# Designing a minibinder against a GrpB family protein

The target was a GrpB family protein from Protofrankia.

Target sequence: MTRGPELIGGVEHRVIQVVDYDPAWPVRFQAERGRIEAALGSRARRVAHIGSTSVPGLAAKPIVDIQVSVPDLEDEPGYVAPLEAAGYRLRVWAAEHRMVRTPDLAVHVHICPVDR

Starting binder sequence: NLIEYLRRELERFEREFPDSPEIAETVKGFLELLEEVKDEEEAAEFYEDAIGVLIVMMNRYLERKAQ

Structure prediction before any mutation:
Amino acid sequence: MTRGPELIGGVEHRVIQVVDYDPAWPVRFQAERGRIEAALGSRARRVAHIGSTSVPGLAAKPIVDIQVSVPDLEDEPGYVAPLEAAGYRLRVWAAEHRMVRTPDLAVHVHICPVDR
Amino acid sequence: NLIEYLRRELERFEREFPDSPEIAETVKGFLELLEEVKDEEEAAEFYEDAIGVLIVMMNRYLERKAQ
């Protein structure tokens, strides 16, 4: 039903391999953090590098995961439209969670509600 | 194979977090979407999108429970 999770664009093909730690991953995070903060302004309550690429020295799939907390997840025009204007594309819709990603598929941005 | 691995992981999330309706509904929906996955490349992409989302949901659930 419309209440279950959706993969916007449907199931895709991608070859993804674990690679040695790449010190460019935290550099990419900082660039995307700046882009997210510029797009969302005060709605970007927290922007954090998460997942395996946030662990120095750890081999990982080369996808930088970022967690962004917003004050009202149900106000999608407040964050989806600005993020899409900044070049992200909505990929996952789920209860209490949205995920947008970069067109090069190297960055997944997880949008969550703030807790307290 | 990776598809079977994904199904078992999704079912595990459902069993281990029975008092989170958000996780339960998301797992149910991802299990339905997994039926559309045909091969290992689709499974790899599905893993990155679906399991990543569930891990973030799980971490938020555990943070709330610890409070």
């Amino acid at each position: 039903m419309t209440r279950g999770p959706e993969l916007i664009g449907g199931v895709e093909h991608r070859v993804i391999q674990v690679v040695d730690y790449d010190p460019a991953w935290p550099v990419r995070f900082q660039a995307e953090r700046g882009r997210i903060e510029a797009a969302l302004g005060s709605r970007a309550r927290r922007v954090a590098h998460i997942g395996s690429t946030s662990v120095p020295g750890l081999a990982a799939k080369p996808i930088v995961d970022i967690q962004v907390s917003v004050p009202d997840l149900e106000d999608e025009p407040g964050y989806v439209a600005p993020l899409e204007a900044a070049g992200y594309r909505l990929r996952v819709w789920a209860a209490e969670h949205r995920m947008v990603r970069t067109p090069d598929l190297a960055v997944h941005v997880h949008i969550c509600p703030v807790d307290r | 194979n990776l598809i079977e691995y994904l199904r078992r992981e999704l079912e595990r999330f459902e069993r281990e977090f029975p008092d989170s309706p958000e996780i339960a509904e998301t797992v149910k929906g991802f299990l339905e979407l997994l039926e559309e996955v045909k091969d290992e490349e689709e499974a790899a992409e599905f893993y990155e999108d679906a399991i990543g989302v569930l891990i973030v949901m799980m971490n938020r659930y555990l943070e709330r429970k610890a409070q």

All structures and effects on binding described here came from computed models of the complex, not from measurements.

## The third helix and its surroundings

The first variant, M57E, was predicted to weaken binding relative to the starting design, which served as the initial reference. Met57, in the binder's third helix, had packed against target His97, whereas the glutamate variant could not be placed on the target with confidence. A charged group was probably a poor substitute for methionine's flexible, nonpolar side chain.

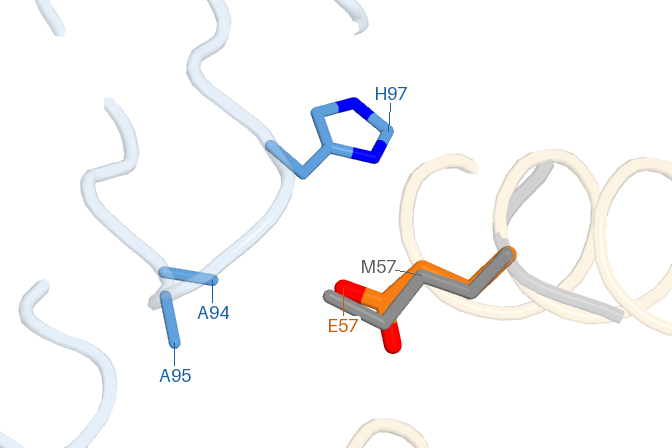
The M57E change, with the old side chain in gray, the new one in orange, and target Ala94, Ala95 and His97 in blue. Each close-up shows one of several predicted models, with close polar atoms joined by dashes; only those that persist from model to model count as bonds in the text.

The double change E42Q/V56D was disfavored by the calculation. Binder Gln42 lay against target Val11 and His13, as the glutamate had. Further along the third helix, Asp56 kept the valine's packing against target His97 and His110 and added hydrogen bonds to target Gln67 and His97. Those bonds may not have repaid the cost of stripping water from a carboxylate, although the two changes were not tested separately.

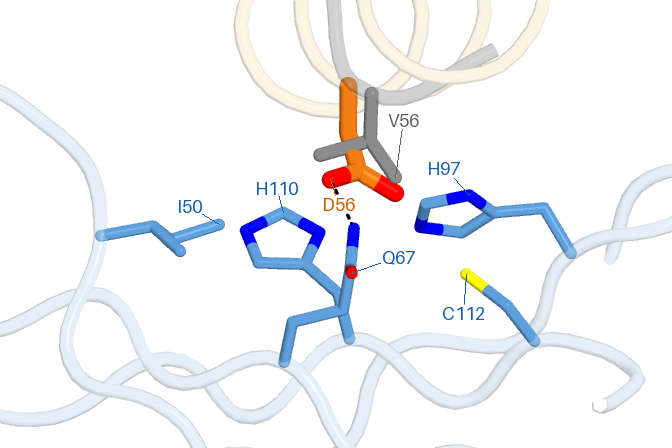
The V56D change among target Ile50, Gln67, His97, His110 and Cys112.

With V56F, the design was expected to be a much weaker binder. Binder Val56 had fitted against target His97 and His110, but phenylalanine left no reliable model of the complex. Together with the aspartate result, this suggested a site suited to a side chain that is both nonpolar and compact.

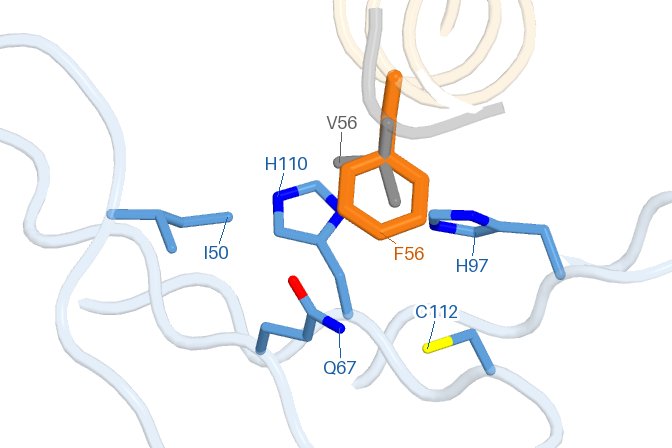
The V56F change, shown with target Ile50, Gln67, His97, His110 and Cys112.

The calculation disfavored Q67W, at the binder's C-terminus. Neither glutamine nor tryptophan made a persistent contact with the target, so the contacts did not explain the result.

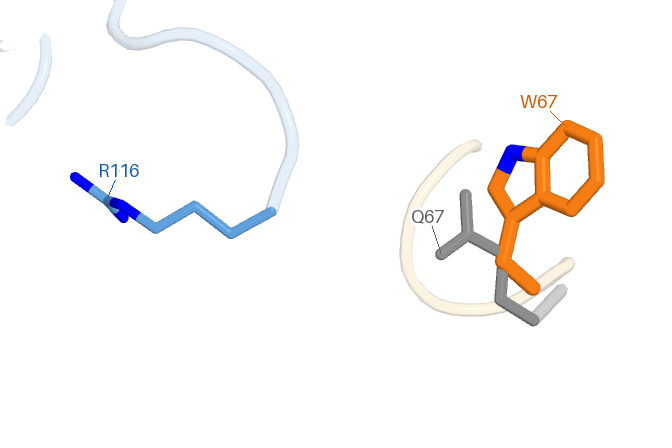
The binder's Q67W change and target Arg116.

G29I/G52S was predicted to weaken binding. Binder Gly29, in the second helix, had grazed target Pro5, and binder Gly52, in the third, had grazed target His110. With both replaced, the binder's placement became uncertain. Glycine lets a helix approach another surface closely, so one or both sites may have lacked room for a side chain.

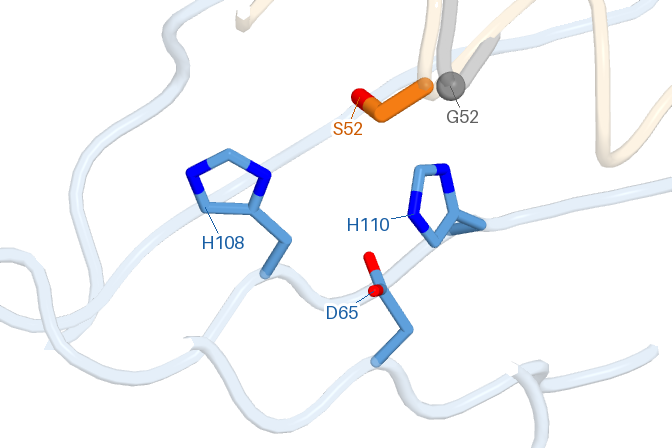
The G52S change near target Asp65, His108 and His110.

## The target's Glu96 loop and C-terminal end

E22V was predicted to strengthen binding. In the binder's second helix, Glu22 had rested against target Glu96, placing one acidic residue beside another. Valine kept that packing without the negative charge, which plausibly made it a more suitable neighbor. Elsewhere, binder Arg64 gained a hydrogen bond to the backbone of target Arg116. This variant replaced the starting design as the reference.

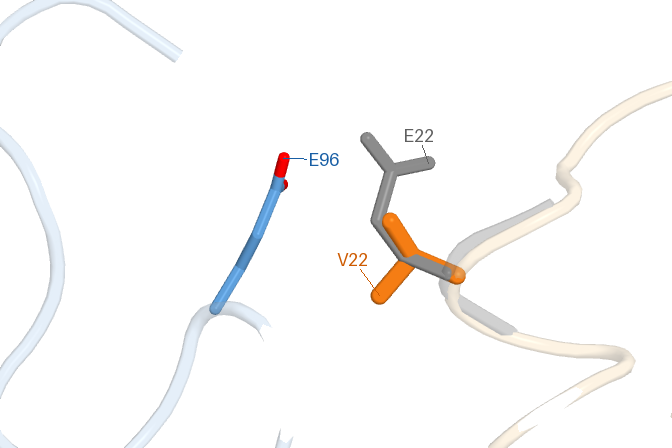
The E22V change beside target Glu96.

The L33F/R60Q variant was expected to be a weaker binder than the new reference. Binder Leu33 had only brushed the target, while Phe33 packed against target Pro5, Glu6 and Leu7. Binder Gln60 retained the arginine's contact with target Cys112 and its hydrogen bond to the backbone of Pro113, but lost the bond to the backbone of Arg116. Binder Arg64 also let go of Arg116 and formed a salt bridge with target Glu96. A looser hold on the target's C-terminal end may have outweighed the added packing, though neither change was isolated.

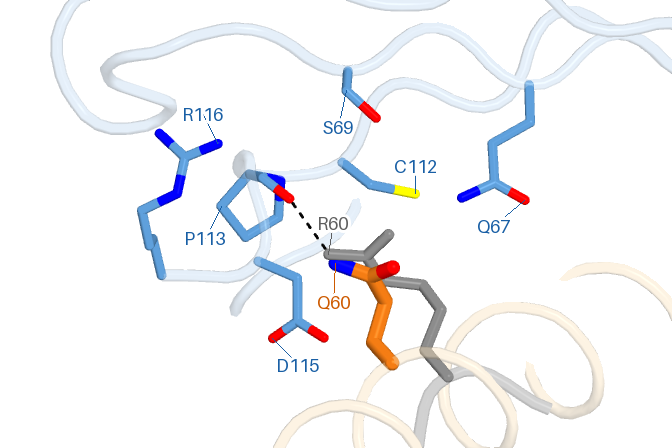
The R60Q change with target Cys112, Pro113, Asp115 and Arg116.

## The charged patch around target Glu12 and Arg91

E42Q/E45A was strongly favored by the calculation. Binder Glu42 had packed against target Val11 in the reference; Gln42 kept this contact and also packed against and hydrogen-bonded to target His13. Binder Glu45 had formed salt bridges with target Arg14, Arg91 and Arg101, but it also sat close to the negative charge of target Glu12. Ala45 gave up those bridges and lay against target Glu12, His13 and Arg14. Elsewhere, binder Leu33 gained packing against target Leu7, and binder Asp49 against target Met99, although Asp49 now came near Glu12 itself.

Salt bridges alone were thus a poor guide to a residue's worth. A small, helix-favoring alanine may have let the target loop settle against the binder while relieving a crowd of acidic groups. The credit belonged to the pair, and both changes joined E22V in the reference.

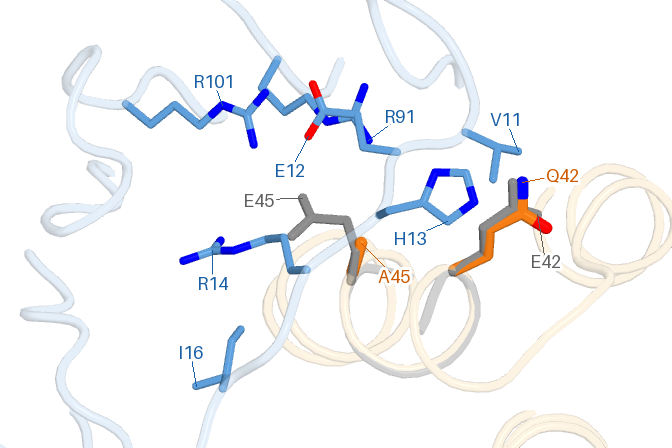
The E42Q/E45A changes with target Val11, Glu12, His13, Arg14, Arg91 and Arg101.

D49P was predicted to weaken binding greatly. Binder Asp49 had packed against target Arg91 and Met99 and formed salt bridges with Arg91 and Arg101, whereas proline packed only against target Leu7. With Glu45 already gone, this probably left the arginines without an acidic partner on the binder. Proline also lacks the backbone amide hydrogen needed within a helix, so lost charge pairing and distortion of the third helix could both have contributed.

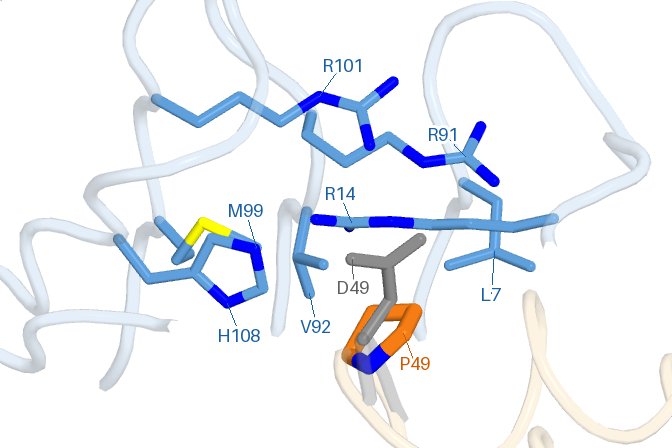
The D49P change with target Leu7, Arg91, Met99 and Arg101.

## The third helix and positions outside the interface

The calculation disfavored I55T/M57E. Binder position 55 had no lasting target contact as either isoleucine or threonine. At position 57, methionine's packing against target His97 gave way to glancing contacts with Ala94 and His97. Other contacts shifted too: target His13 lost its hydrogen bond with binder Gln42 and gained one with binder Asp39. The result agreed with that of M57E alone, though threonine might also have made the helix less stable.

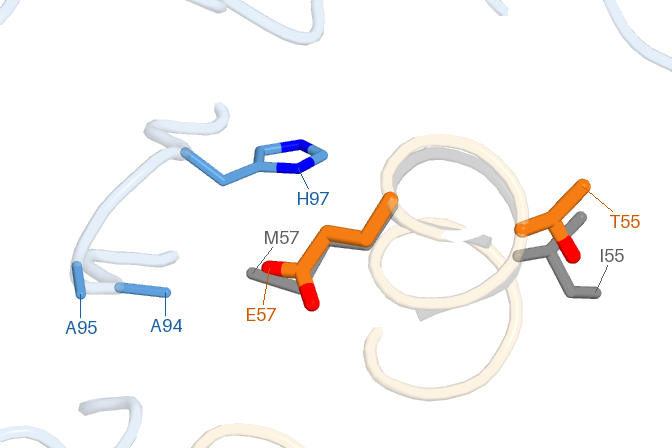
The I55T/M57E changes, shown with target Ala94, Ala95 and His97.

Combining D19E/D49P gave a variant expected to be a far weaker binder. Position 19, in a binder loop, did not engage the target with either acidic residue. Binder Pro49 again exchanged the salt bridges to target Arg91 and Arg101 for contact with Leu7, which was probably enough to account for the decline.

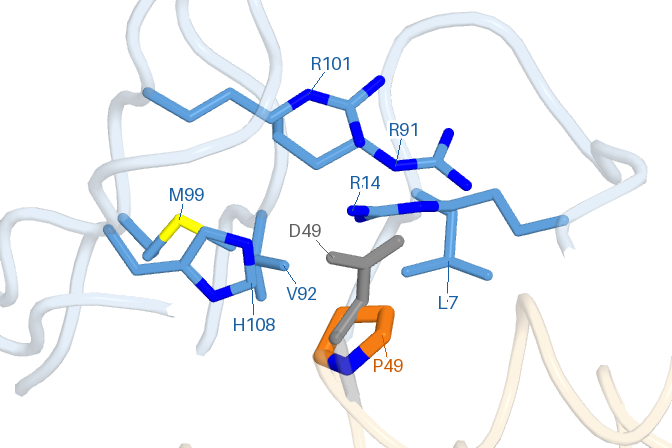
The D49P change of D19E/D49P, with target Leu7, Arg91, Met99 and Arg101.

Weaker binding was predicted for Y5E/M57E. Neither Tyr5 nor Glu5, in the binder's first helix, held a stable contact with the target. Binder Glu57 only skimmed target Ala94 and His97 in place of methionine's packing against His97. Among other shifts, binder Gln42 lost its hydrogen bond to target His13, and binder Asp49 its contact with target Met99. The recurring loss with Glu57 pointed to a preference for nonpolar packing there.

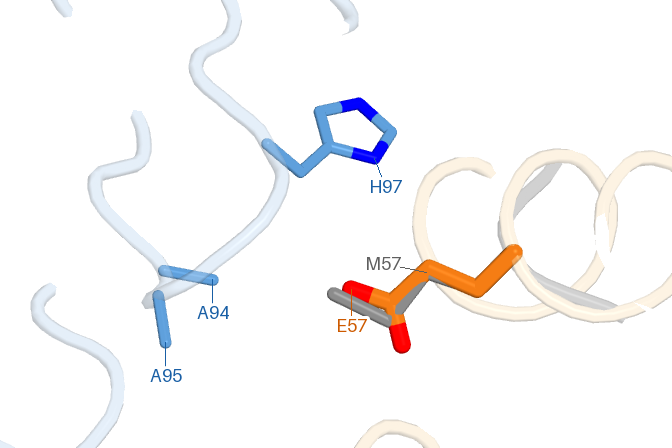
The M57E change of Y5E/M57E, beside target Ala94, Ala95 and His97.

## The target's N-terminal loop and nearby arginines

E41M left predicted binding essentially unchanged, and the reference was retained. Near the start of the binder's third helix, both glutamate and methionine packed against target His13 and Val15 and made a backbone-to-backbone hydrogen bond with Arg14. Such a bond does not require a particular side chain, and the packing apparently did not need a charge.

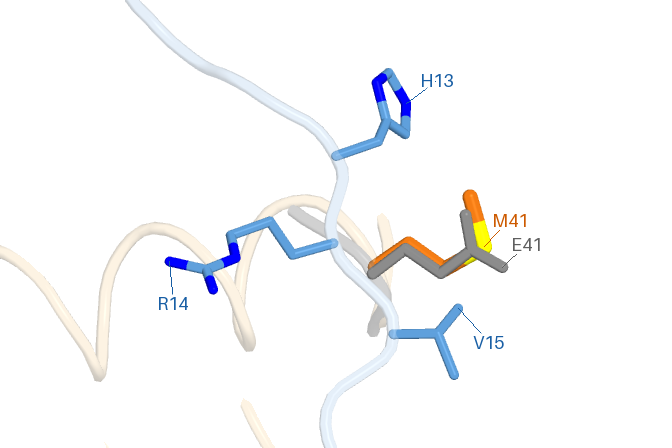
The E41M change with target His13, Arg14 and Val15.

A24R/D49P was heavily disfavored by the calculation. Position 24, in the binder's second helix, made no consistent target contact before or after. Binder Pro49 lacked the aspartate's salt bridges to target Arg91 and Arg101 and this time only brushed Val92, Met99 and His108. Given its effect alone, proline was the likely cause.

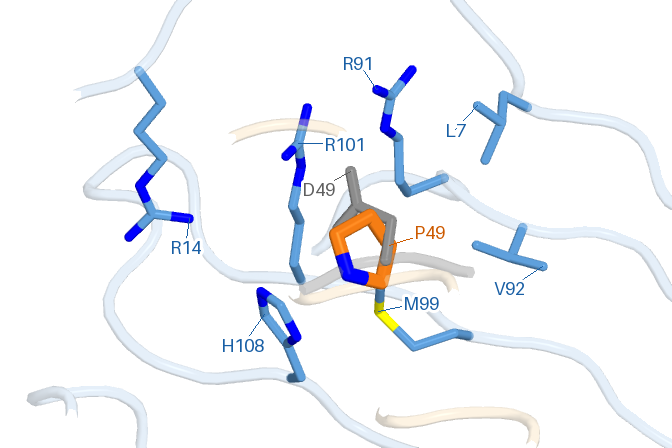
The D49P change of A24R/D49P, with target Arg91, Val92, Met99, Arg101 and His108.

The calculation was about neutral toward D19E/D39T, which was not carried forward. Both changes lay in binder loops: position 19 still had no regular target partner, and Thr39 touched target His13 as lightly as Asp39 had. Binder Glu41 gained packing against target Arg14 and binder Asp49 a salt bridge to it, while binder Val37 lost contact with target Val11. These shifts may have offset one another.

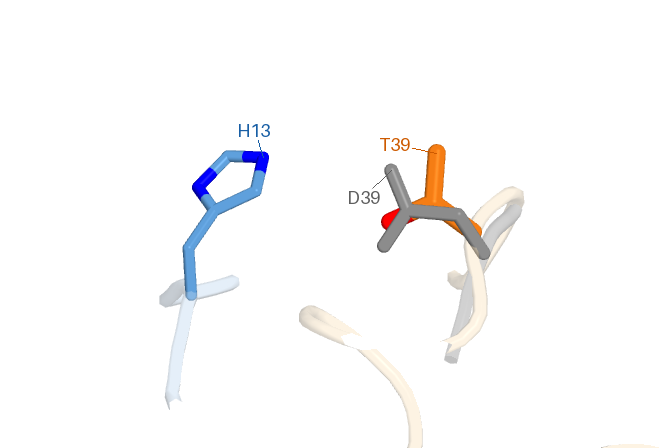
The D39T change near target His13.

For F30K, much weaker binding was predicted. Phe30, in the binder's second helix, had packed against target Pro5. Lysine found no stable partner, and the binder adopted a different position on the target. Aromatic rings stack well against proline, so this contact may have helped to set the binder's orientation in a way that a flexible, charged side chain could not.

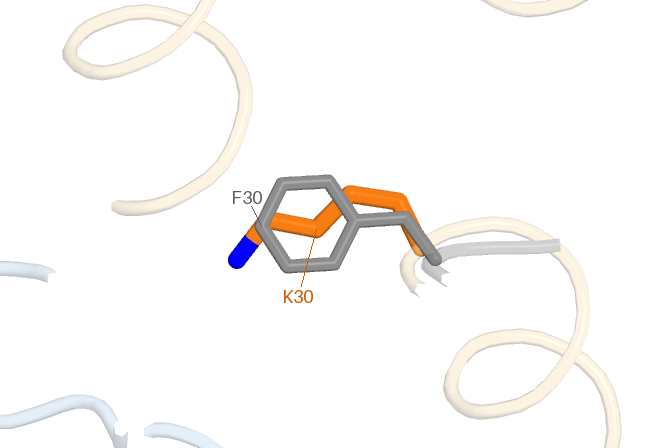
The F30K change, with the old binder laid onto the new pose and no target residue close enough to be drawn.

The Q42E/D49P variant was expected to be a much weaker binder. Binder Glu42 kept the glutamine's packing against target Val11 and His13 and even its hydrogen bond to His13, so that bond did not require an amide. Binder Pro49 once more touched target Leu7 instead of pairing with Arg91 and Arg101. Its probable dominance obscured any effect of restoring Glu42.

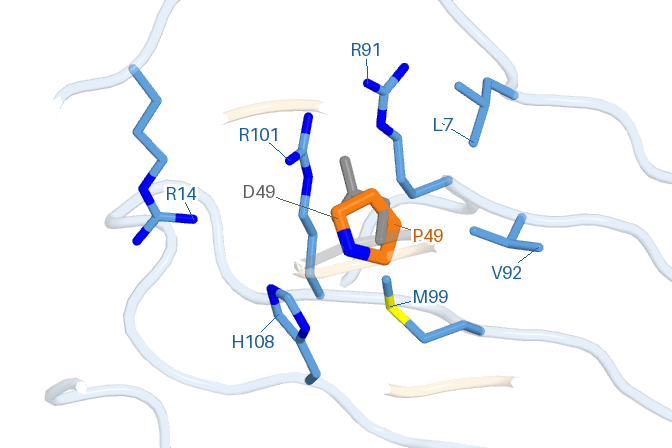
The D49P change of Q42E/D49P, with target Leu7, Arg91, Met99 and Arg101.

## The interface as a whole

The best design carried E22V/E42Q/E45A. Its interface was modelled with confidence, and it was expected to be a much stronger binder than the starting design.

Final binder sequence: NLIEYLRRELERFEREFPDSPVIAETVKGFLELLEEVKDEEQAAAFYEDAIGVLIVMMNRYLERKAQ

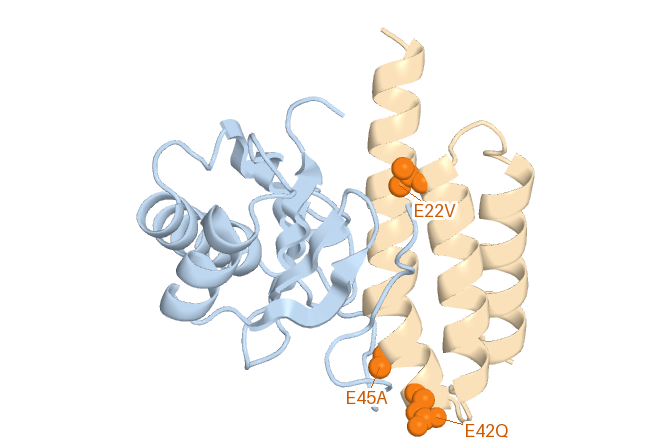
The final complex, with the target in pale blue, the binder in pale orange, and side chains that differ from the start as orange spheres.

The predictions favored a binder whose third helix carried most of the interface, supported by the second. The positions that appeared most sensitive called for an aromatic Phe30 against target Pro5, an acidic Asp49 paired with target Arg91 and Arg101, a compact nonpolar Val56 against target His97 and His110, and a nonpolar Met57 against His97. Binder Arg60 and Arg64 supplied long hydrogen-bond donors to the target's C-terminal backbone. Binder Phe46, Glu48 and Val53 also met the target, at Leu7, Lys61 and Val92 respectively, but were never varied.

The calculations also favored selective use of negative charge: Asp49 was retained, but valine was preferred at binder position 22 beside target Glu96, and the neutral pair Gln42 and Ala45 along the target loop from Val11 to Arg14. Binder positions 19, 39 and 41 tolerated the changes tried. The predictions argued against proline at 49, lysine at 30, a bulky ring at 56 and glutamate at 57. Less certainly, because the changes came in pairs, they also argued against aspartate at 56, shortening Arg60, and enlarging Gly29 and Gly52 together.